The binder covers a surface formed by two strands of the target, the loop that joins them and the side of a nearby helix. The target is a dinitrogenase iron-molybdenum cofactor biosynthesis domain-containing protein from Prolixibacteraceae, and the binder is a 65-residue miniprotein. All structures and binding effects described here are computed predictions, not experimental findings.

Target sequence: MNITFALALNNNGIFEKKHFGDTDKFAIYTYENQELSFKEELKNTFKTMDEVQEHGSKKKGSAIISFLKEKGVSVLVSKQFGRNIKMVNQHFVPVIIAENDHNIAVEVLQKHMNWFKDELQNRKENYMLFHIKNGILKMHVKKD

Starting binder: MGEIYTFKSEDEFIDFLSDVAGEPAYLQQEGNRYTLIPESGSRVFLEEIAELKFRLLKVIRRKRR

Predicted structure:
Amino acid sequence: MNITFALALNNNGIFEKKHFGDTDKFAIYTYENQELSFKEELKNTFKTMDEVQEHGSKKKGSAIISFLKEKGVSVLVSKQFGRNIKMVNQHFVPVIIAENDHNIAVEVLQKHMNWFKDELQNRKENYMLFHIKNGILKMHVKKD
Amino acid sequence: MGEIYTFKSEDEFIDFLSDVAGEPAYLQQEGNRYTLIPESGSRVFLEEIAELKFRLLKVIRRKRR
């Protein structure tokens, strides 16, 4: 089973503290042959889209989601997703990660790979939210 | 039991749950009630009594652990 991860990073190569839409780039990692390895880095050209209105923020989130789907992303890793979590979890397994260093984060993601495999095998939408710090915690995304 | 925990943010609450579990865990929510379910099969029950304020209701531990 091949799984593609997008890690929302700033230009310094650490996770963006703001929601995934404000990140500078996405580091793409592919799980293949039981190894999670770097594939490419994608600039977030949607970062500068207008977010002044609520509708504008939803438009930005949708554009990024469509972009990452075209790249085959299944898991989106970020410090937070904001109000877009309800949109994100329809398309990707959302992962909130406490680790700032993406190289260490890759090791942590690989350690818990069976949880992501299980989620992708059990669902095609409405993915559960995963929190990673010292361990991994999975929970349903709240609906309004 | 019955101890009350107050957190400054949701992140602080999640950190607390991760530390309490000490292993991979599932968090189930029904209304204001939360059940933390580590892989070992232990159960930790909490009730949110106010915003970011939780009462520990019960802990069921697996023997042999």

At the outset, the binder's second strand makes backbone hydrogen bonds with target Ile136 and Lys138. Its first helix lies against target His131, Leu137 and Met139, and binder Asp15 forms a salt bridge with target Lys133.

The first variant combines Leu27→Tyr and Gln29→Arg in the binder's second strand. Leu27 rests against target Leu137 and Met139 and pairs with the backbone of Lys138, while Gln29 grazes Lys142. The change is predicted to reduce affinity. The binder cannot be placed reliably, so neither replacement can be singled out.

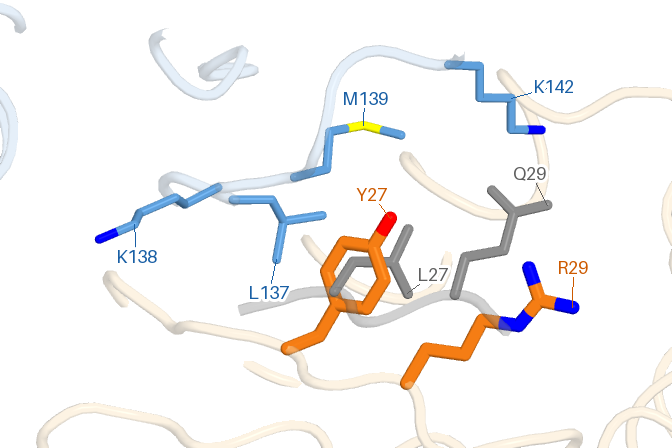
Leu27→Tyr and Gln29→Arg near target Leu137, Lys138, Met139 and Lys142, with old side chains gray, new ones orange and target residues blue. Dashes in these pictures mark polar contacts in a single prediction; the description keeps to bonds found in a majority of the models.

Leu36→Val shortens a side chain in the binder's third strand that only brushes target Leu137. Modelled binding holds steady, and the starting design is kept. The variant's placement is uncertain, but so marginal a contact plausibly matters little.

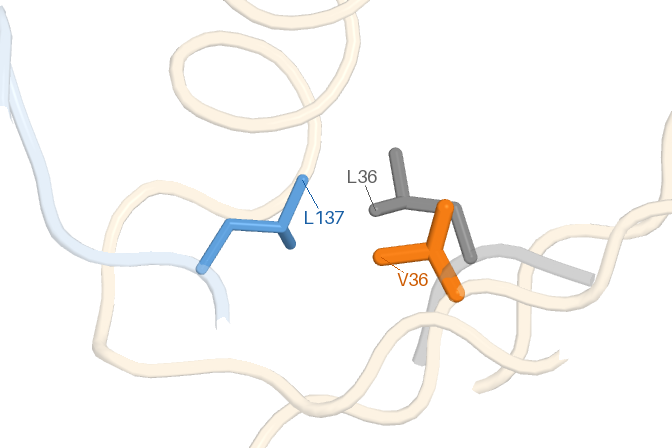
Leu36→Val beside target Leu137.

Leu17→Pro, in the first helix, comes with Leu36→Ile. Binder Leu17 leans on target Leu137, which Leu36 just reaches. Next to the starting design, this variant is predicted to bind worse. No dependable arrangement emerges; proline, which lacks the amide hydrogen a helix needs, is the likelier cause, though it is not tested alone.

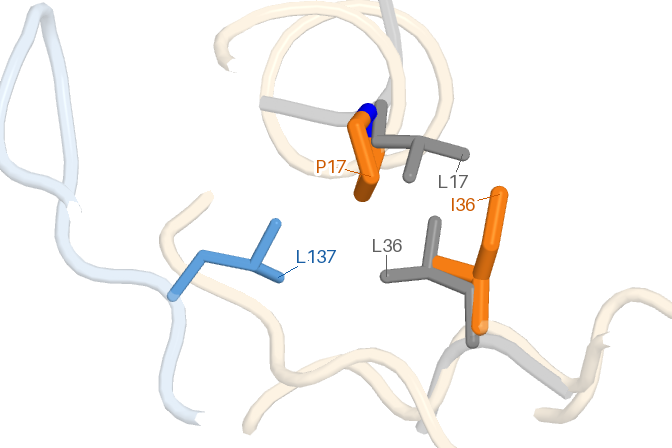
Leu17→Pro and Leu36→Ile near target Leu137, with the variant laid onto the earlier design's pose.

Asp19→His alters a helix residue that skims target Asn134, and Ala25→Asp alters a strand residue whose backbone bonds to target Ile136 and Lys138. Together they should make predicted binding weaker. The geometry is unresolved, although a charge beside the nonpolar Leu137 could be costly.

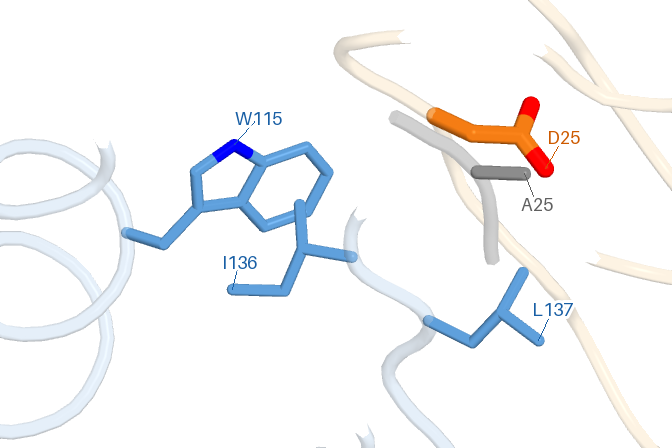
Ala25→Asp near target Trp115, Ile136 and Leu137.

Ser18→Phe changes a first-helix residue that has no lasting contact with the target. Computed binding comes out far stronger, and this becomes the best design so far. The ring lies against target His131, Lys133, Gly135, Ile136 and Leu137, probably burying a patch that serine is too small to cover. That appears to outweigh the loss of binder Asp15's packing with Lys133, Leu27's contact with Leu137 and Glu39's hydrogen bond to Trp115.

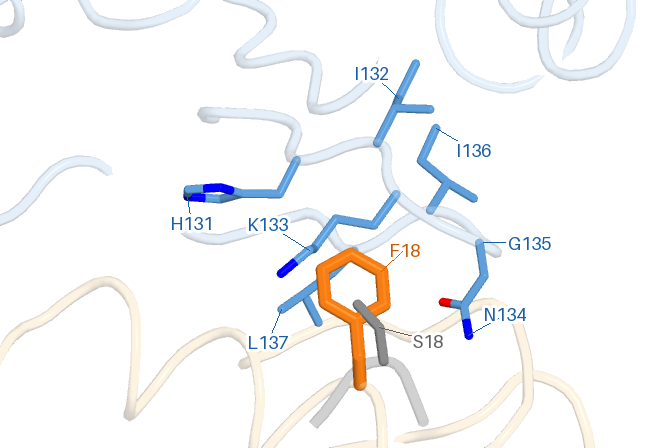
Ser18→Phe beside the target segment from His131 to Leu137.

With Phe18 carried forward, Tyr26→Trp replaces a second-strand residue that touches target Met128 and Lys138 and hydrogen-bonds to His140. The change is predicted to be affinity-neutral and is not kept. Tryptophan retains only the Lys138 contact, suggesting that the others contribute little.

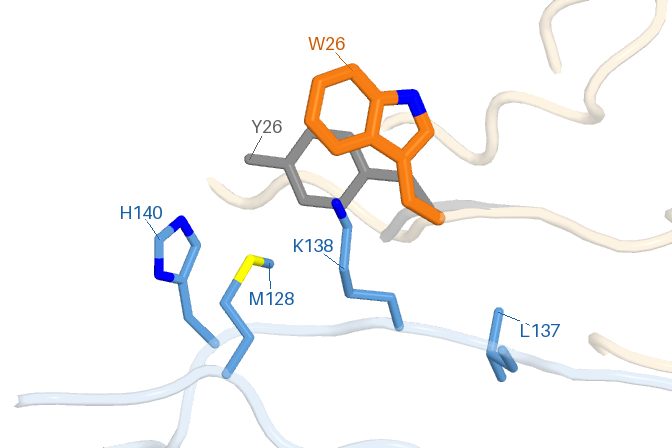
Tyr26→Trp near target Met128, Leu137, Lys138 and His140.

Phe18→Tyr adds a hydroxyl to the ring lying between target His131 and Leu137, while Leu27→Met replaces a strand residue touching target Met139. Binding drops in the prediction. The binder shifts: Tyr18 hydrogen-bonds to the backbone of Lys133 and Asn134 but leaves His131, Gly135 and Ile136, and Met27 trades Met139 for Leu137. The strand pairing rearranges, and binder Pro24 loses Trp115 and Ile136. The new hydrogen bonds seem not to repay the lost packing, though either replacement could drive the shift.

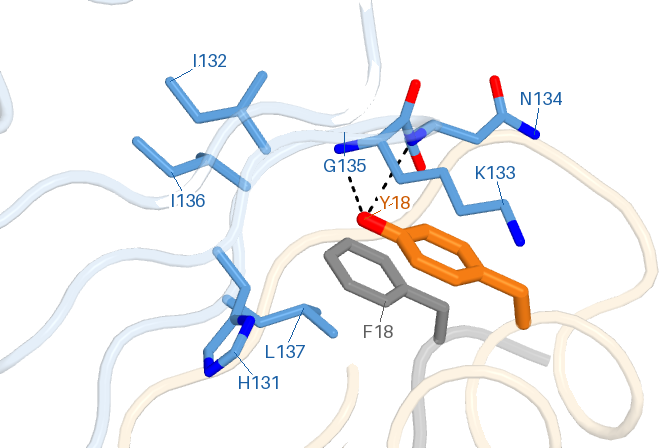
Phe18→Tyr beside the target segment from His131 to Leu137.

Asn32→Asp places a negative charge in a binder loop, at a position without persistent target contact. The variant is predicted to bind as well as the best design so far, which stays unchanged. Aspartate likewise finds no partner.

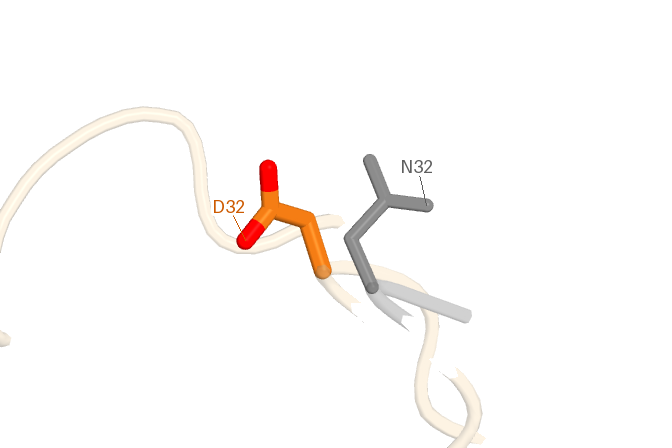
Asn32→Asp, with no target residue close enough to be drawn.

Ala25→Val enlarges the binder residue that pairs with the backbone of target Ile136 and Lys138. Adding it is expected to make binding far weaker. The hydrogen bonds persist and valine reaches Leu137, while binder Glu39 loses Trp115. These changes hardly explain so large a penalty; branching next to the backbone may crowd the paired strands.

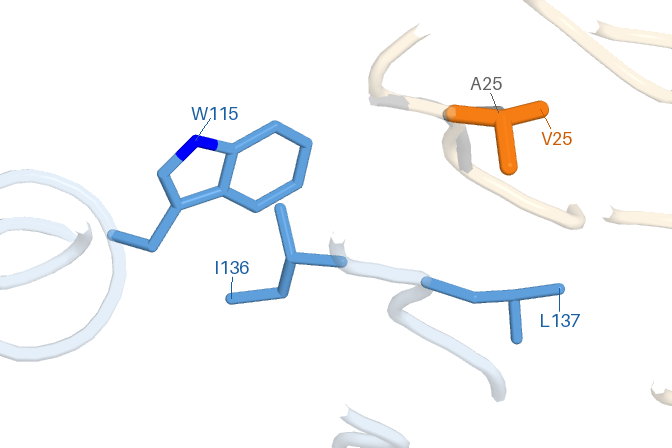
Ala25→Val near target Trp115, Ile136 and Leu137.

Tyr26→Arg puts a flexible, positive side chain where the binder's tyrosine meets target Met128, Lys138 and His140. Predicted binding comes out about equal, and tyrosine stays. Arginine, like tryptophan, touches only Lys138, so an aromatic ring appears unnecessary here.

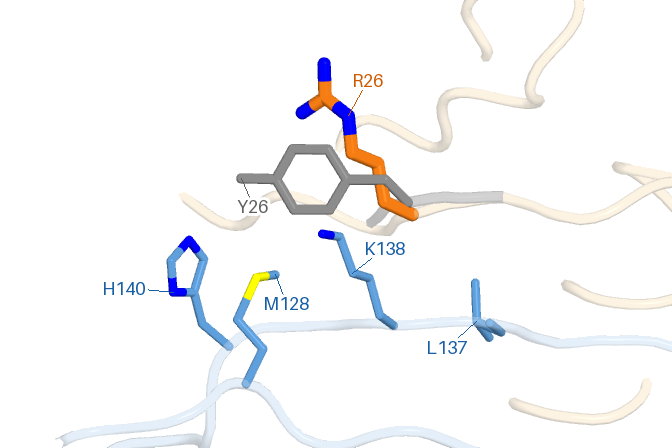
Tyr26→Arg near target Met128, Leu137, Lys138 and His140.

Ala25→Val and Tyr26→Gln together change the strand-pairing alanine and its neighbour, which lies on target Met128, Lys138 and His140. The predicted result is a large reduction in affinity. Val25 again touches Leu137, and Gln26 keeps only Lys138. Since valine alone carries a similar penalty, it probably accounts for this one.

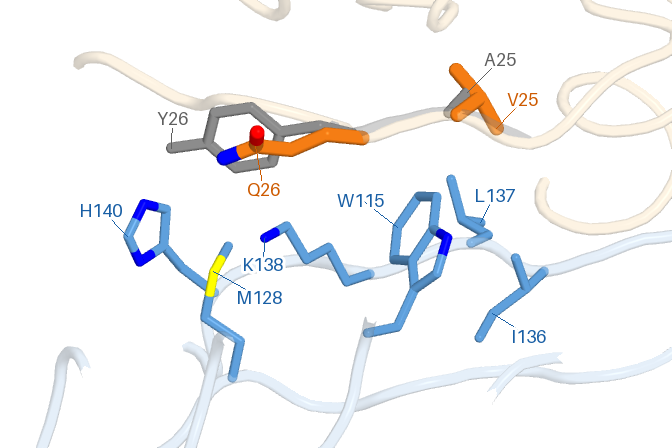
Ala25→Val and Tyr26→Gln near target Trp115, Met128, Ile136, Lys138 and His140.

Pro24→Asp changes the loop residue just before the binder's second strand, where proline sits against target Trp115 and Ile136. Modelled binding rises, making this the best design so far. Aspartate keeps both contacts and adds a hydrogen bond to the backbone of Ile136, although binder Glu39 loses Trp115. The new bond likely helps secure the end of the strand pairing.

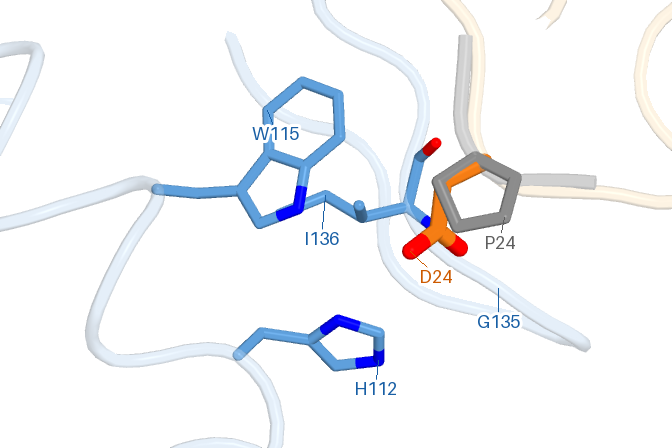
Pro24→Asp near target His112, Trp115, Gly135 and Ile136.

On the design carrying Phe18 and Asp24, Asp24→Glu lengthens the side chain that touches target Trp115 and bonds to Ile136. This variant is predicted to bind worse. Glutamate keeps the packing but loses the hydrogen bond, and a new backbone bond from binder Glu23 to Ile136 apparently fails to compensate. With the charge unchanged, reach seems to be what matters.

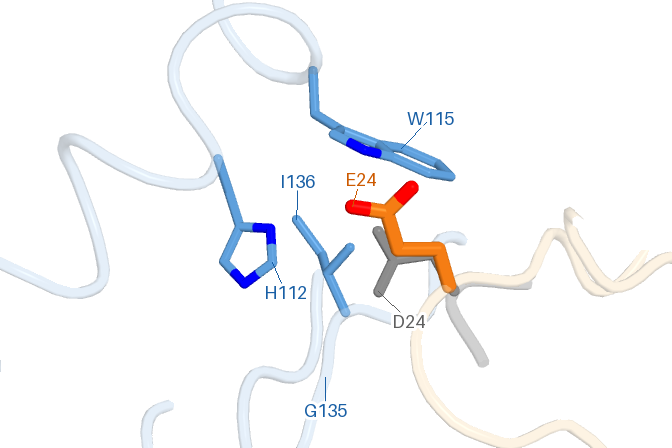
Asp24→Glu near target His112, Trp115, Gly135 and Ile136.

Ile14→Met replaces a first-helix residue that contacts target His131, Leu137 and Met139. The replacement should weaken predicted binding. Methionine keeps His131 and Met139 but loses Leu137, and its long, flexible chain may fit less well than a compact, branched one.

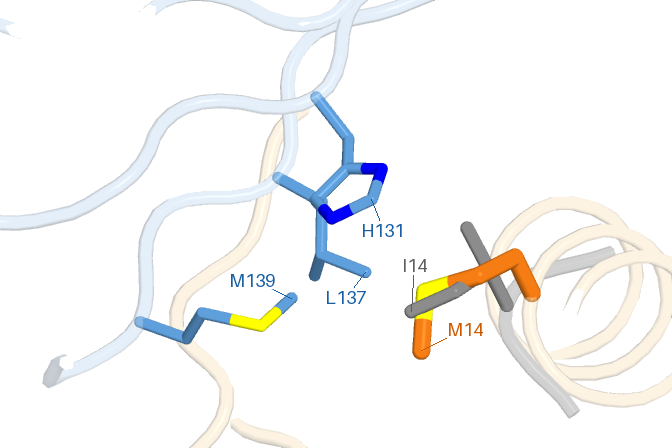
Ile14→Met near target His131, Leu137 and Met139.

Ala25→Phe and Tyr26→Asn alter the alanine paired with target Ile136 and Lys138 and the tyrosine beside Met128, Lys138 and His140. Computed binding comes out about equal, and neither is kept. Phe25 preserves the backbone bonds and touches Leu137, which binder Leu17 gives up, while Asn26 meets Trp115 and Lys138. Size alone therefore seems not to explain valine's penalty, although Asn26 or the earlier Asp24 could be masking a cost.

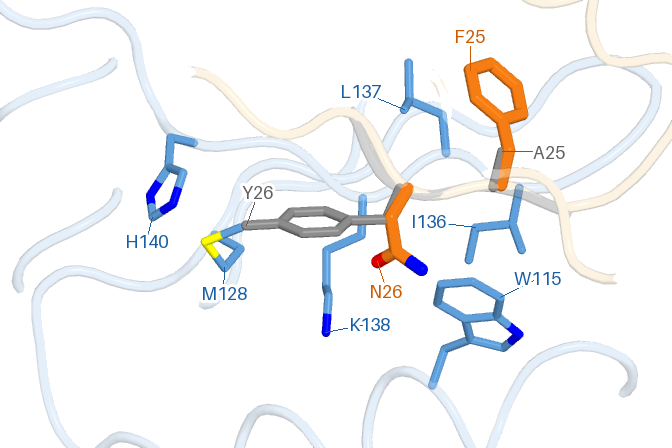
Ala25→Phe and Tyr26→Asn near target Trp115, Met128, Ile136, Leu137, Lys138 and His140.

Ile14→Val and Phe16→Trp both fall in the first helix, where Ile14 touches target His131, Leu137 and Met139 and Phe16 has no regular target contact. The pair is predicted to enhance affinity and joins the best design so far. Val14 touches only His131, and Trp16 stays clear of the target. The contacts do not explain the gain, and neither replacement can be credited separately.

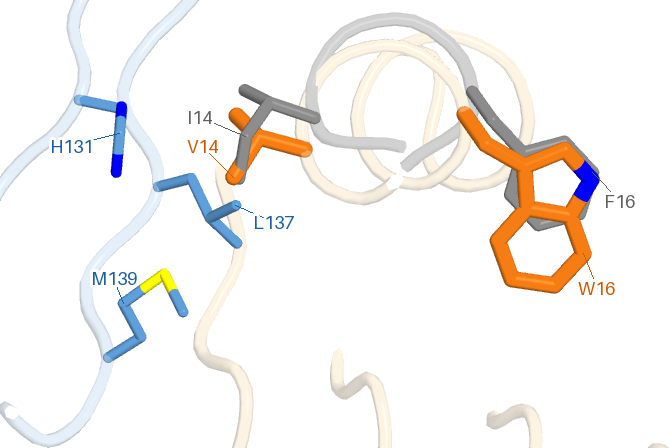
Ile14→Val and Phe16→Trp near target His131, Leu137 and Met139.

With Trp16 in place, Val14→Met lengthens the binder side chain resting on target His131. Predicted binding drops sharply, even though methionine also reaches Met139. It has now fared worse than both isoleucine and valine, which suggests that compact shape counts for more here than added contact.

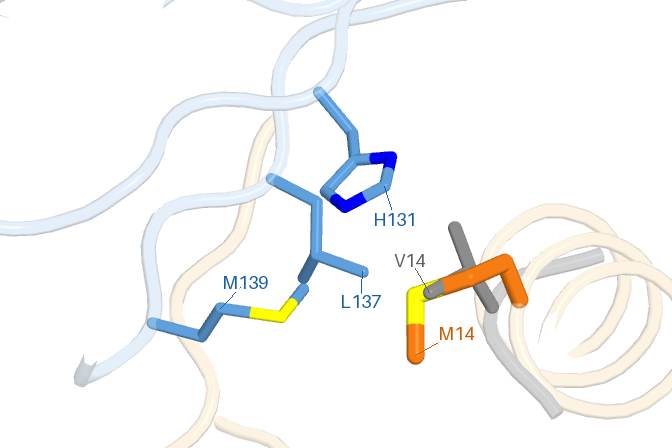
Val14→Met near target His131, Leu137 and Met139.

The best design overall carries Ile14→Val, Phe16→Trp, Ser18→Phe and Pro24→Asp. It is predicted to bind far better than the starting design, with a confidently modelled interface.

Final binder: MGEIYTFKSEDEFVDWLFDVAGEDAYLQQEGNRYTLIPESGSRVFLEEIAELKFRLLKVIRRKRR

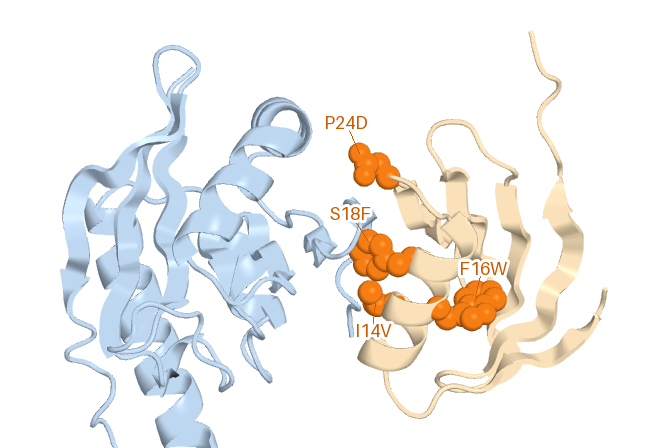
The final complex, with the target pale blue, the binder pale orange and side chains that differ from the start as orange spheres.

The predictions favor a binder that pairs a strand with the backbone of target Ile136 and Lys138, through positions 25 and 27, and covers the neighbouring surface with a helix. Phenylalanine at binder position 18, spanning target His131 to Leu137, gives the largest gain. Aspartate at 24 suits the spot beside Trp115 and Ile136, and a compact, branched side chain at 14 suits His131. The favored design also keeps Asp15 opposite target Lys133, Leu17 on Leu137, Ala25 in the paired strand and Leu27 on Met139. Trp16 is supported only in company with Val14, while positions 26, 32 and 36 appear tolerant of the single replacements tried.

The predictions disfavor methionine at 14, glutamate at 24 and especially valine at 25. Proline at 17, tyrosine at 18, aspartate at 25 and tyrosine or methionine at 27 also merit caution, although each appears only alongside another replacement.